# Reshaping a minibinder against an archaeal dUTPase

The surface this binder covers on an archaeal dUTPase has two parts: a helical stretch mixing polar and nonpolar side chains, and a loop of tryptophans and lysines. The binder has 85 residues and three helices. All structures and outcomes here are computed rather than measured, so read each effect on binding as a prediction.

Target sequence: MQREFADTTDLSRYPKDRTGRISALCTAIMHEAVELQATTDWKWWKRPGPFDEAAAREELIDIWHFVVQASLEMGMDPDDVLQEYRRKNAINRDRQKSGY

Starting binder: NPQAPFVKGIEAQVKAHGKNDAEAQRKMKQIKEKHRIGVKLEGELIENMDTDEEKAEKIKDELDKTYDELVQLFREAKVRLLKLQ

Co-folded model of the target and the binder:
């Protein structure tokens, strides 16, 4: 299990081109999203269980890990990401005001 | 259905990286069929849950099995897709 996981993340086996690495990160993000969903009561036919907040937070951090890696592949550090988020949010507010 | 976005996302990745890969195509077919069965069973549960308790309980058991298998197929598809990338 540990060797298999390490082989999956081994740089010698990862795509050599940037766009391929980003695609692989998307696959990883989807997997972690499935795991996060599994910590919720999404199965409406089952009795609700106690919410394991610690498990959910770990899966959320795994998603963040891969999102951060994808950001780095695009040349963005955390400050760049925050700046782009604020820029995009301002554009959305401007569009709402103009009605177009 | 909360699983539909995952099915669509995996399908897009299989198209991008597994178009000529027999195992990826087989997993994708299994995923789509299992998802279809799950959605159908949810509809049948809704039709029976207030009128036939015994049938509803059997449907719930099959739903649990079906979606556990779907999640396992997602995991297997992820492993294959990462190998193809």
């Amino acid at each position: 299990m540990q060797r298999e996981f390490a082989d999956t993340t081994d740089l010698s086996r990862y795509p050599k081109d940037r766009t391929g690495r980003i695609s692989a990160l998307c696959t990883a993000i989807m997997h972690e999203a499935v795991e996060l969903q599994a910590t919720t009561d999404w199965k409406w036919w089952k009795r609700p269980g106690p919410f394991d907040e610690a498990a959910a937070r770990e899966e959320l951090i795994d998603i963040w890990h891969f999102v951060v890696q994808a950001s780095l592949e695009m040349g963005m550090d955390p400050d760049d990401v925050l700046q782009e988020y604020r820029r995009k949010n301002a554009i959305n507010r401007d569009r709402q005001k103009s009605g177009y | 259905n909360p699983q539909a976005p995952f099915v669509k996302g995996i399908e897009a990745q299989v198209k991008a990286h597994g178009k000529n890969d027999a195992e990826a195509q087989r997993k994708m077919k299994q995923i789509k069929e299992k998802h279809r069965i799950g959605v159908k069973l949810e509809g049948e549960l809704i039709e029976n849950m207030d009128t036939d308790e015994e049938k509803a309980e059997k449907i719930k058991d099959e739903l649990d099995k079906t979606y556990d298998e779907l999640v396992q197929l997602f995991r297997e598809a992820k492993v294959r897709l990462l190998k193809l990338q």

Each round makes replacements in the binder, working from the best design so far.

## Round 1: Arg75→Lys + Lys78→Ser

On binder helix 3, Arg75 forms a salt bridge with target Glu35, and Lys78 rests against target Thr27 and His31. Predicted binding is enhanced by this pair of replacements, and both carry forward.

Lys75 keeps the bridge and adds contact with target Met1 and His31, while Ser78 touches His31. A smaller neighbor may give Lys75 room to settle, though neither replacement is tested alone.

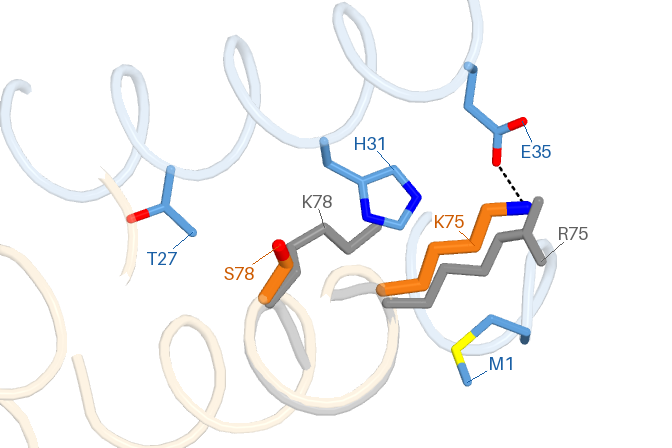
Arg75→Lys + Lys78→Ser, with old side chains gray, new ones orange, and target Met1, Thr27, His31 and Glu35 blue. Only one of the repeated predictions is pictured each time, with dashes for its possible hydrogen bonds; the description keeps to bonds found in a majority of the models.

## Round 2: Leu82→Trp + Lys83→Ile

Near the end of helix 3, Leu82 contacts target Phe5, Thr8, Ala24 and Thr27, while Lys83 touches Thr8 and pairs with target Glu4. If these replacements are introduced, the computed verdict is impairment, so they are dropped.

Trp82 hydrogen-bonds to target Thr9 and reaches Tyr14 and Ala28, but leaves Thr8 and Thr27. Ile83 only grazes the target. Altered packing or the lost salt bridge could be responsible.

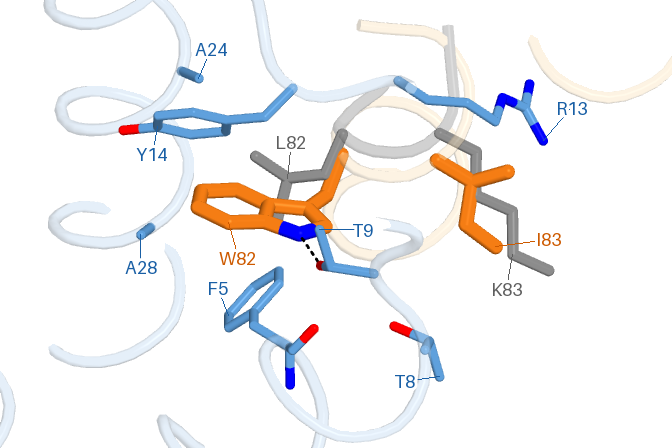
Leu82→Trp + Lys83→Ile beside target Phe5, Thr8, Thr9, Tyr14 and Ala24.

## Round 3: Lys60→Met + Lys75→Leu

Both lysines sit on helix 3, Lys60 against target Trp45 and Lys75 paired with target Glu35. With these replacements, the binder is expected to bind far less tightly, and neither is kept.

No reliable bound arrangement emerges. Leucine cannot form the salt bridge, which is a plausible cause, although Met60 may contribute.

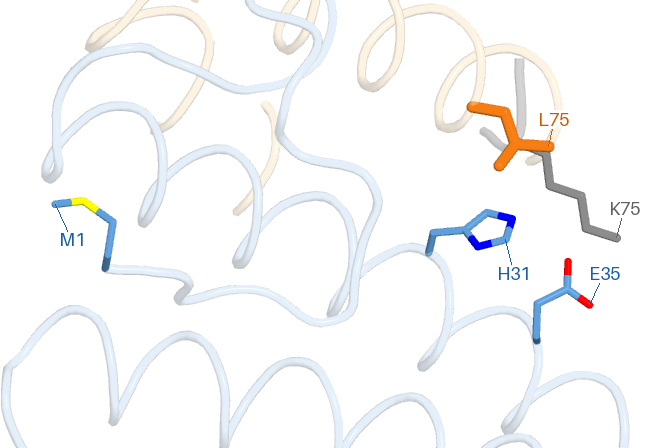
Lys75→Leu with target Met1, His31 and Glu35.

## Round 4: Asp68→Glu + Gln85→Ser

Asp68 on helix 3 pairs with target Lys43, and the terminal Gln85 hydrogen-bonds to target Ser23 and touches Ala24. Modeled binding is diminished by the replacements, which are discarded.

Both new side chains merely brush the target, and binder Ser78 loses its contact with target His31. Length probably matters, since glutamate keeps the charge and serine stays polar.

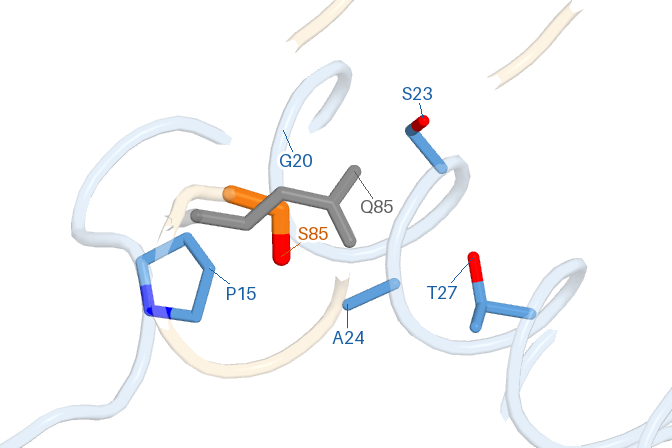
Gln85→Ser near target Pro15, Ser23 and Ala24.

## Round 5: Gln13→Asn + Leu82→Ile

Gln13 on helix 1 hydrogen-bonds to target Ser23 and Thr27, while Leu82 covers a patch including target Ala24. The predicted verdict on this pair is impairment, so both are set aside.

Asn13, one carbon shorter, makes neither bond, and Ile82 misses Ala24. Either loss may outweigh a new bond from binder Gln85 to the target backbone.

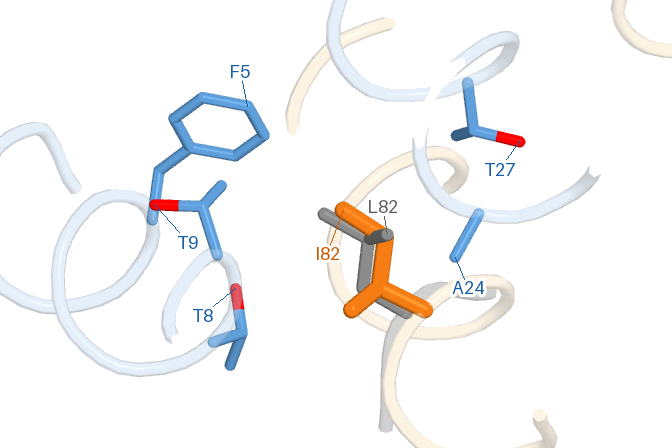
Leu82→Ile among target Phe5, Thr8, Ala24 and Thr27.

## Round 6: Gln13→Glu + Leu45→Lys

Gln13 bonds to target Ser23 and Thr27, and Leu45 on helix 2 lies against target Trp44 and Trp45. With both replaced, much weaker binding is expected, and the pair is dropped.

The binder cannot be placed with confidence. Burying lysine's charge against the tryptophans may be costly, and glutamate lacks glutamine's hydrogen-bond donor.

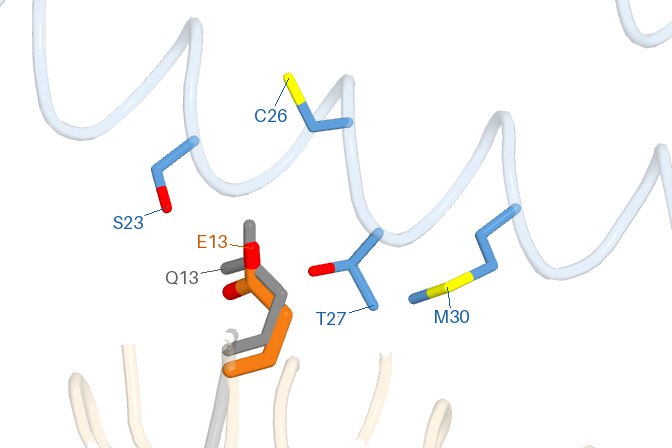
Gln13→Glu with target Ser23, Cys26, Thr27 and Met30.

## Round 7: Asp64→Leu

Asp64 on helix 3 hydrogen-bonds to target Trp45 and forms a salt bridge with Lys46. Computed binding is diminished by leucine, so aspartate stays.

Leu64 still touches Lys46 but makes neither polar interaction, which likely explains the decline. Elsewhere, binder Ser78 and Gln85 each gain a hydrogen bond, while Gln13 loses one.

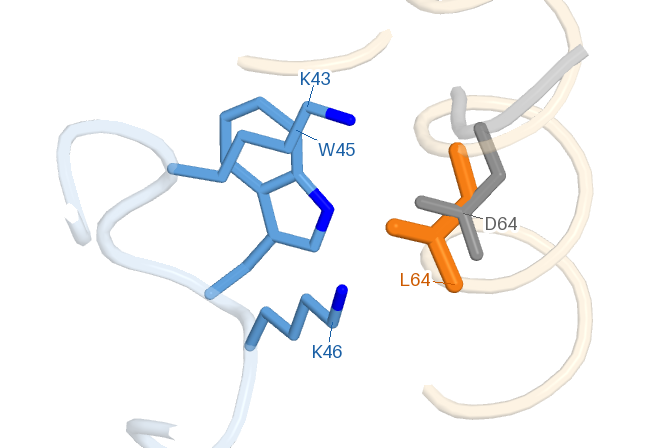
Asp64→Leu beside target Lys43, Trp45 and Lys46.

## Round 8: Ile46→Phe + Lys83→Glu

Ile46 on helix 2 touches target Trp44, and Lys83 meets target Glu4 and Thr8. If both are replaced, the predicted verdict is essentially no change, and the best design so far stands.

Neither new side chain holds a consistent contact, suggesting that the original interactions, including the Glu4 salt bridge, contribute little.

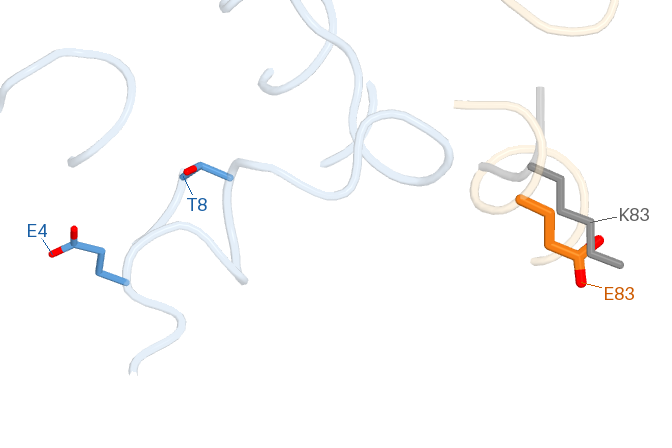
Lys83→Glu with target Glu4 and Thr8.

## Round 9: Glu76→Met

Glu76 on helix 3 touches target Met1. With methionine there, the binder is expected to bind about as tightly, and the replacement is not adopted.

Met76 finds no lasting partner, although binder Ser78 gains a hydrogen bond to target His31. Position 76 appears peripheral.

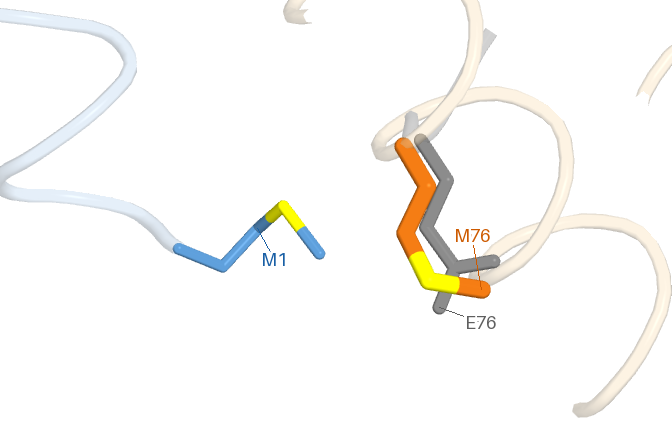
Glu76→Met with target Met1.

## Round 10: Leu63→Lys

Leu63 on helix 3 sits against target Trp45. Predicted binding is greatly diminished by this replacement, so leucine remains.

The complex is too uncertain to assign contacts. The tryptophan ring probably needs a nonpolar neighbor here, where lysine would have to shed water from its charge.

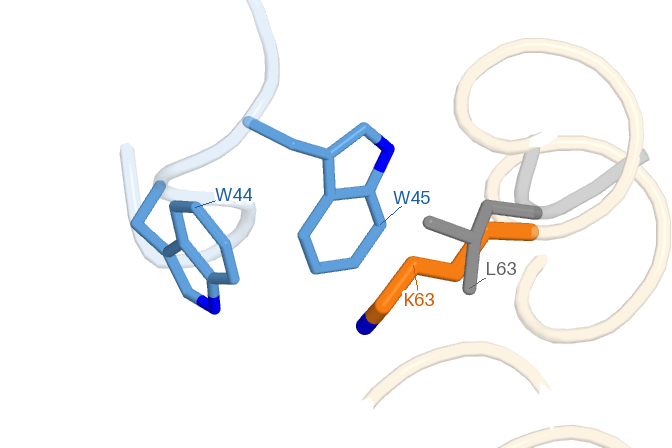
Leu63→Lys with target Trp44 and Trp45.

## Round 11: Phe6→Leu + Asp64→Gln

Phe6 on helix 1 covers target Ala33 and Val34, while Asp64 engages target Trp45 and Lys46. The computed verdict for these replacements is impairment, and neither carries forward.

Leu6 reaches only Val34, and Gln64 hydrogen-bonds to Lys46 without pairing charges. The missing salt bridge echoes round 7, though reduced nonpolar coverage may also matter.

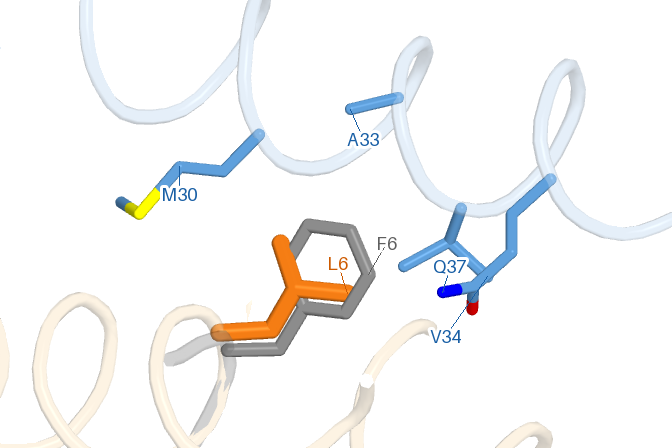
Phe6→Leu near target Met30, Ala33, Val34 and Gln37.

## Round 12: Gln13→Arg

Gln13 links target Ser23 and Thr27 through hydrogen bonds. With arginine in its place, the binder is expected to bind less tightly, so glutamine is retained.

Arg13 instead lies against target Met30, as does binder Ile10. That added packing apparently cannot repay the two lost bonds.

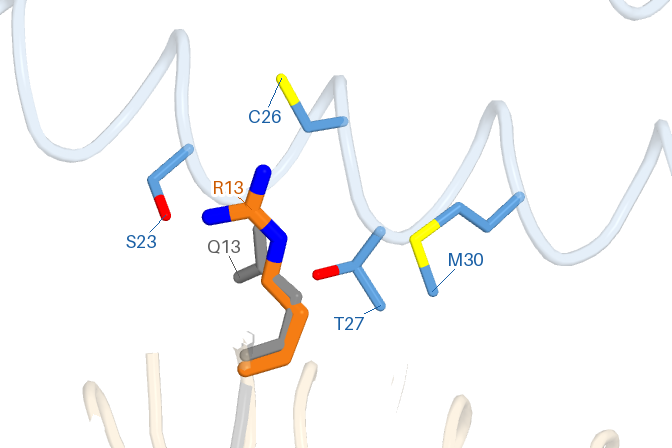
Gln13→Arg with target Ser23, Thr27 and Met30.

## Round 13: Tyr67→Val

Tyr67 on helix 3 contacts target Trp42 and Trp45. Modeled binding is enhanced by valine, which joins the best design so far.

Val67 touches both rings. Binder Ser78 gains a hydrogen bond to target His31, while binder Glu42 and Asp64 lose interactions with Trp45. A compact side chain may fit the loop more comfortably, but the contacts alone do not explain the gain.

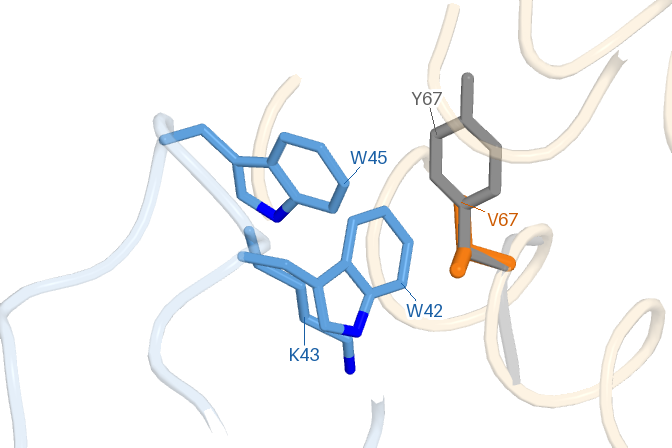
Tyr67→Val beside target Trp42, Lys43 and Trp45.

## Round 14: Gly9→Ala + Leu45→Phe

Gly9 on helix 1 scarcely reaches target Met30, and binder Leu45 meets target Trp44 and Trp45. If both are replaced, the predicted verdict is severe impairment, so the pair is discarded.

Ala9 adds little contact. Phe45 still touches both tryptophans, but binder Glu42 loses its hydrogen bond to Trp44, and binder Phe74 leaves Met30. Extra bulk at either site may disturb the fit.

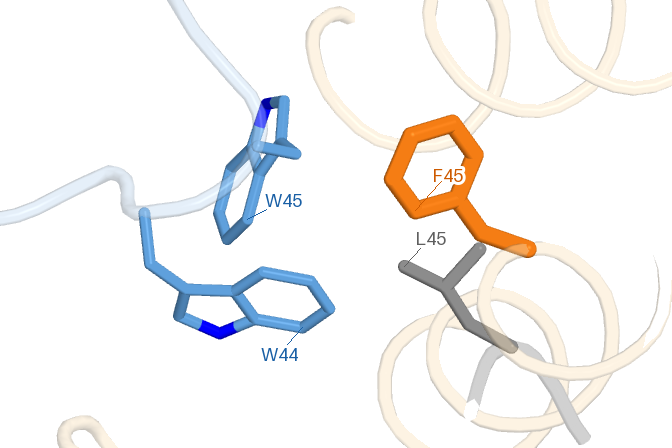
Leu45→Phe with target Trp44 and Trp45.

## Round 15: Gln13→Lys

Gln13 again starts out bonded to target Ser23 and Thr27. With lysine, the binder is expected to bind far less tightly, and the replacement is dropped.

Lys13 bonds to the side chain and backbone of Ser23 but misses Thr27, and binder His17 loses its own Ser23 bond. Glutamine's neutral amide, both donor and acceptor, seems better suited to this network.

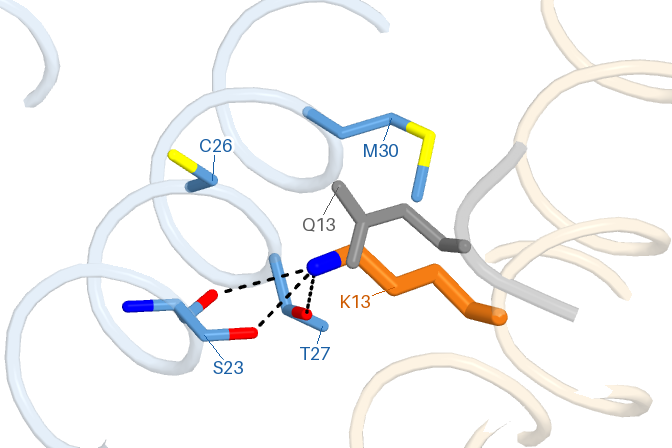
Gln13→Lys near target Ser23, Cys26, Thr27 and Met30.

## Round 16: Val71→Gln + Ser78→Thr

On helix 3, Val71 only skims target Val34, and Ser78 hydrogen-bonds to target His31. Predicted binding is enhanced by these replacements, and both are kept.

Gln71 settles against Val34, while Thr78 retains the bond and adds contact with target Thr27. Binder Pro2 gains a backbone bond to target Gln37 as binder Gln3 loses its bond there. Both larger side chains plausibly fill gaps, though their contributions cannot be separated.

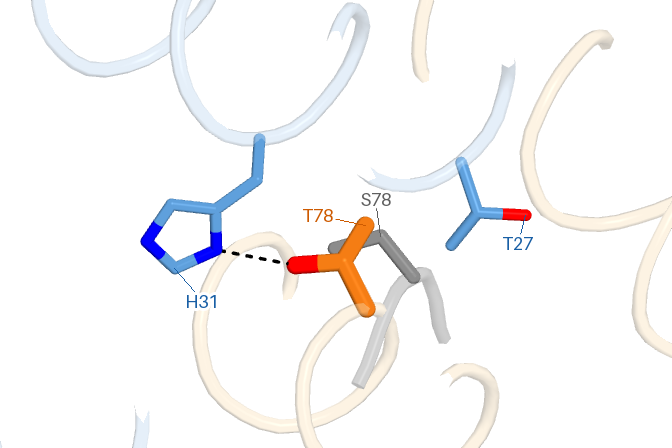
Ser78→Thr beside target Thr27 and His31.

## What this target wants from a binder

The best design overall comes from round 16 and carries Tyr67→Val + Val71→Gln + Arg75→Lys + Lys78→Thr. It is predicted to bind far better than the starting binder, with a confidently modeled interface.

Final binder: NPQAPFVKGIEAQVKAHGKNDAEAQRKMKQIKEKHRIGVKLEGELIENMDTDEEKAEKIKDELDKTVDELQQLFKEATVRLLKLQ

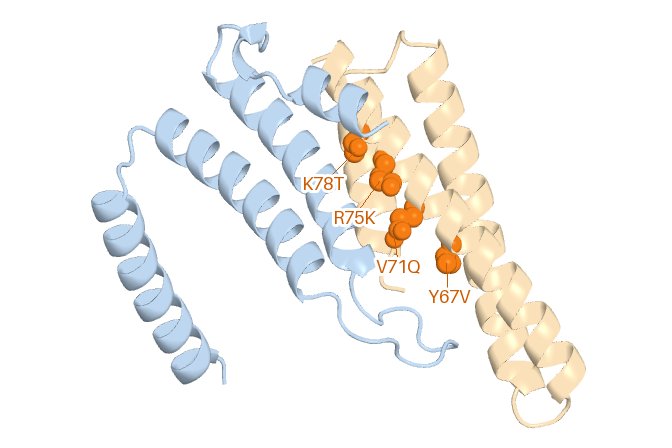
The final complex, with the target pale blue, the binder pale orange, and side chains that differ from the start as orange spheres.

At the target's tryptophan loop, the predictions favor aliphatic binder side chains: Leu63, Val67 and, on evidence from paired replacements, Leu45. Beside them, they favor aspartates at binder positions 64 and 68 to meet target Lys46 and Lys43.

Along the target helix, they favor binder Gln13 for bonding to Ser23 and Thr27. Paired replacements also support binder Phe6 and Gln71 against target Val34, Lys75 opposite Glu35, a small hydroxyl-bearing residue at 78 beside His31, and Leu82 and Gln85 around Ala24. Binder positions 46, 76 and 83 appear more tolerant.

The predictions argue against putting lysine at binder position 63, removing the negative charge at 64, or exchanging Gln13 for a basic residue. More tentatively, they disfavor charge or extra bulk at 45 and a nonpolar residue at 75.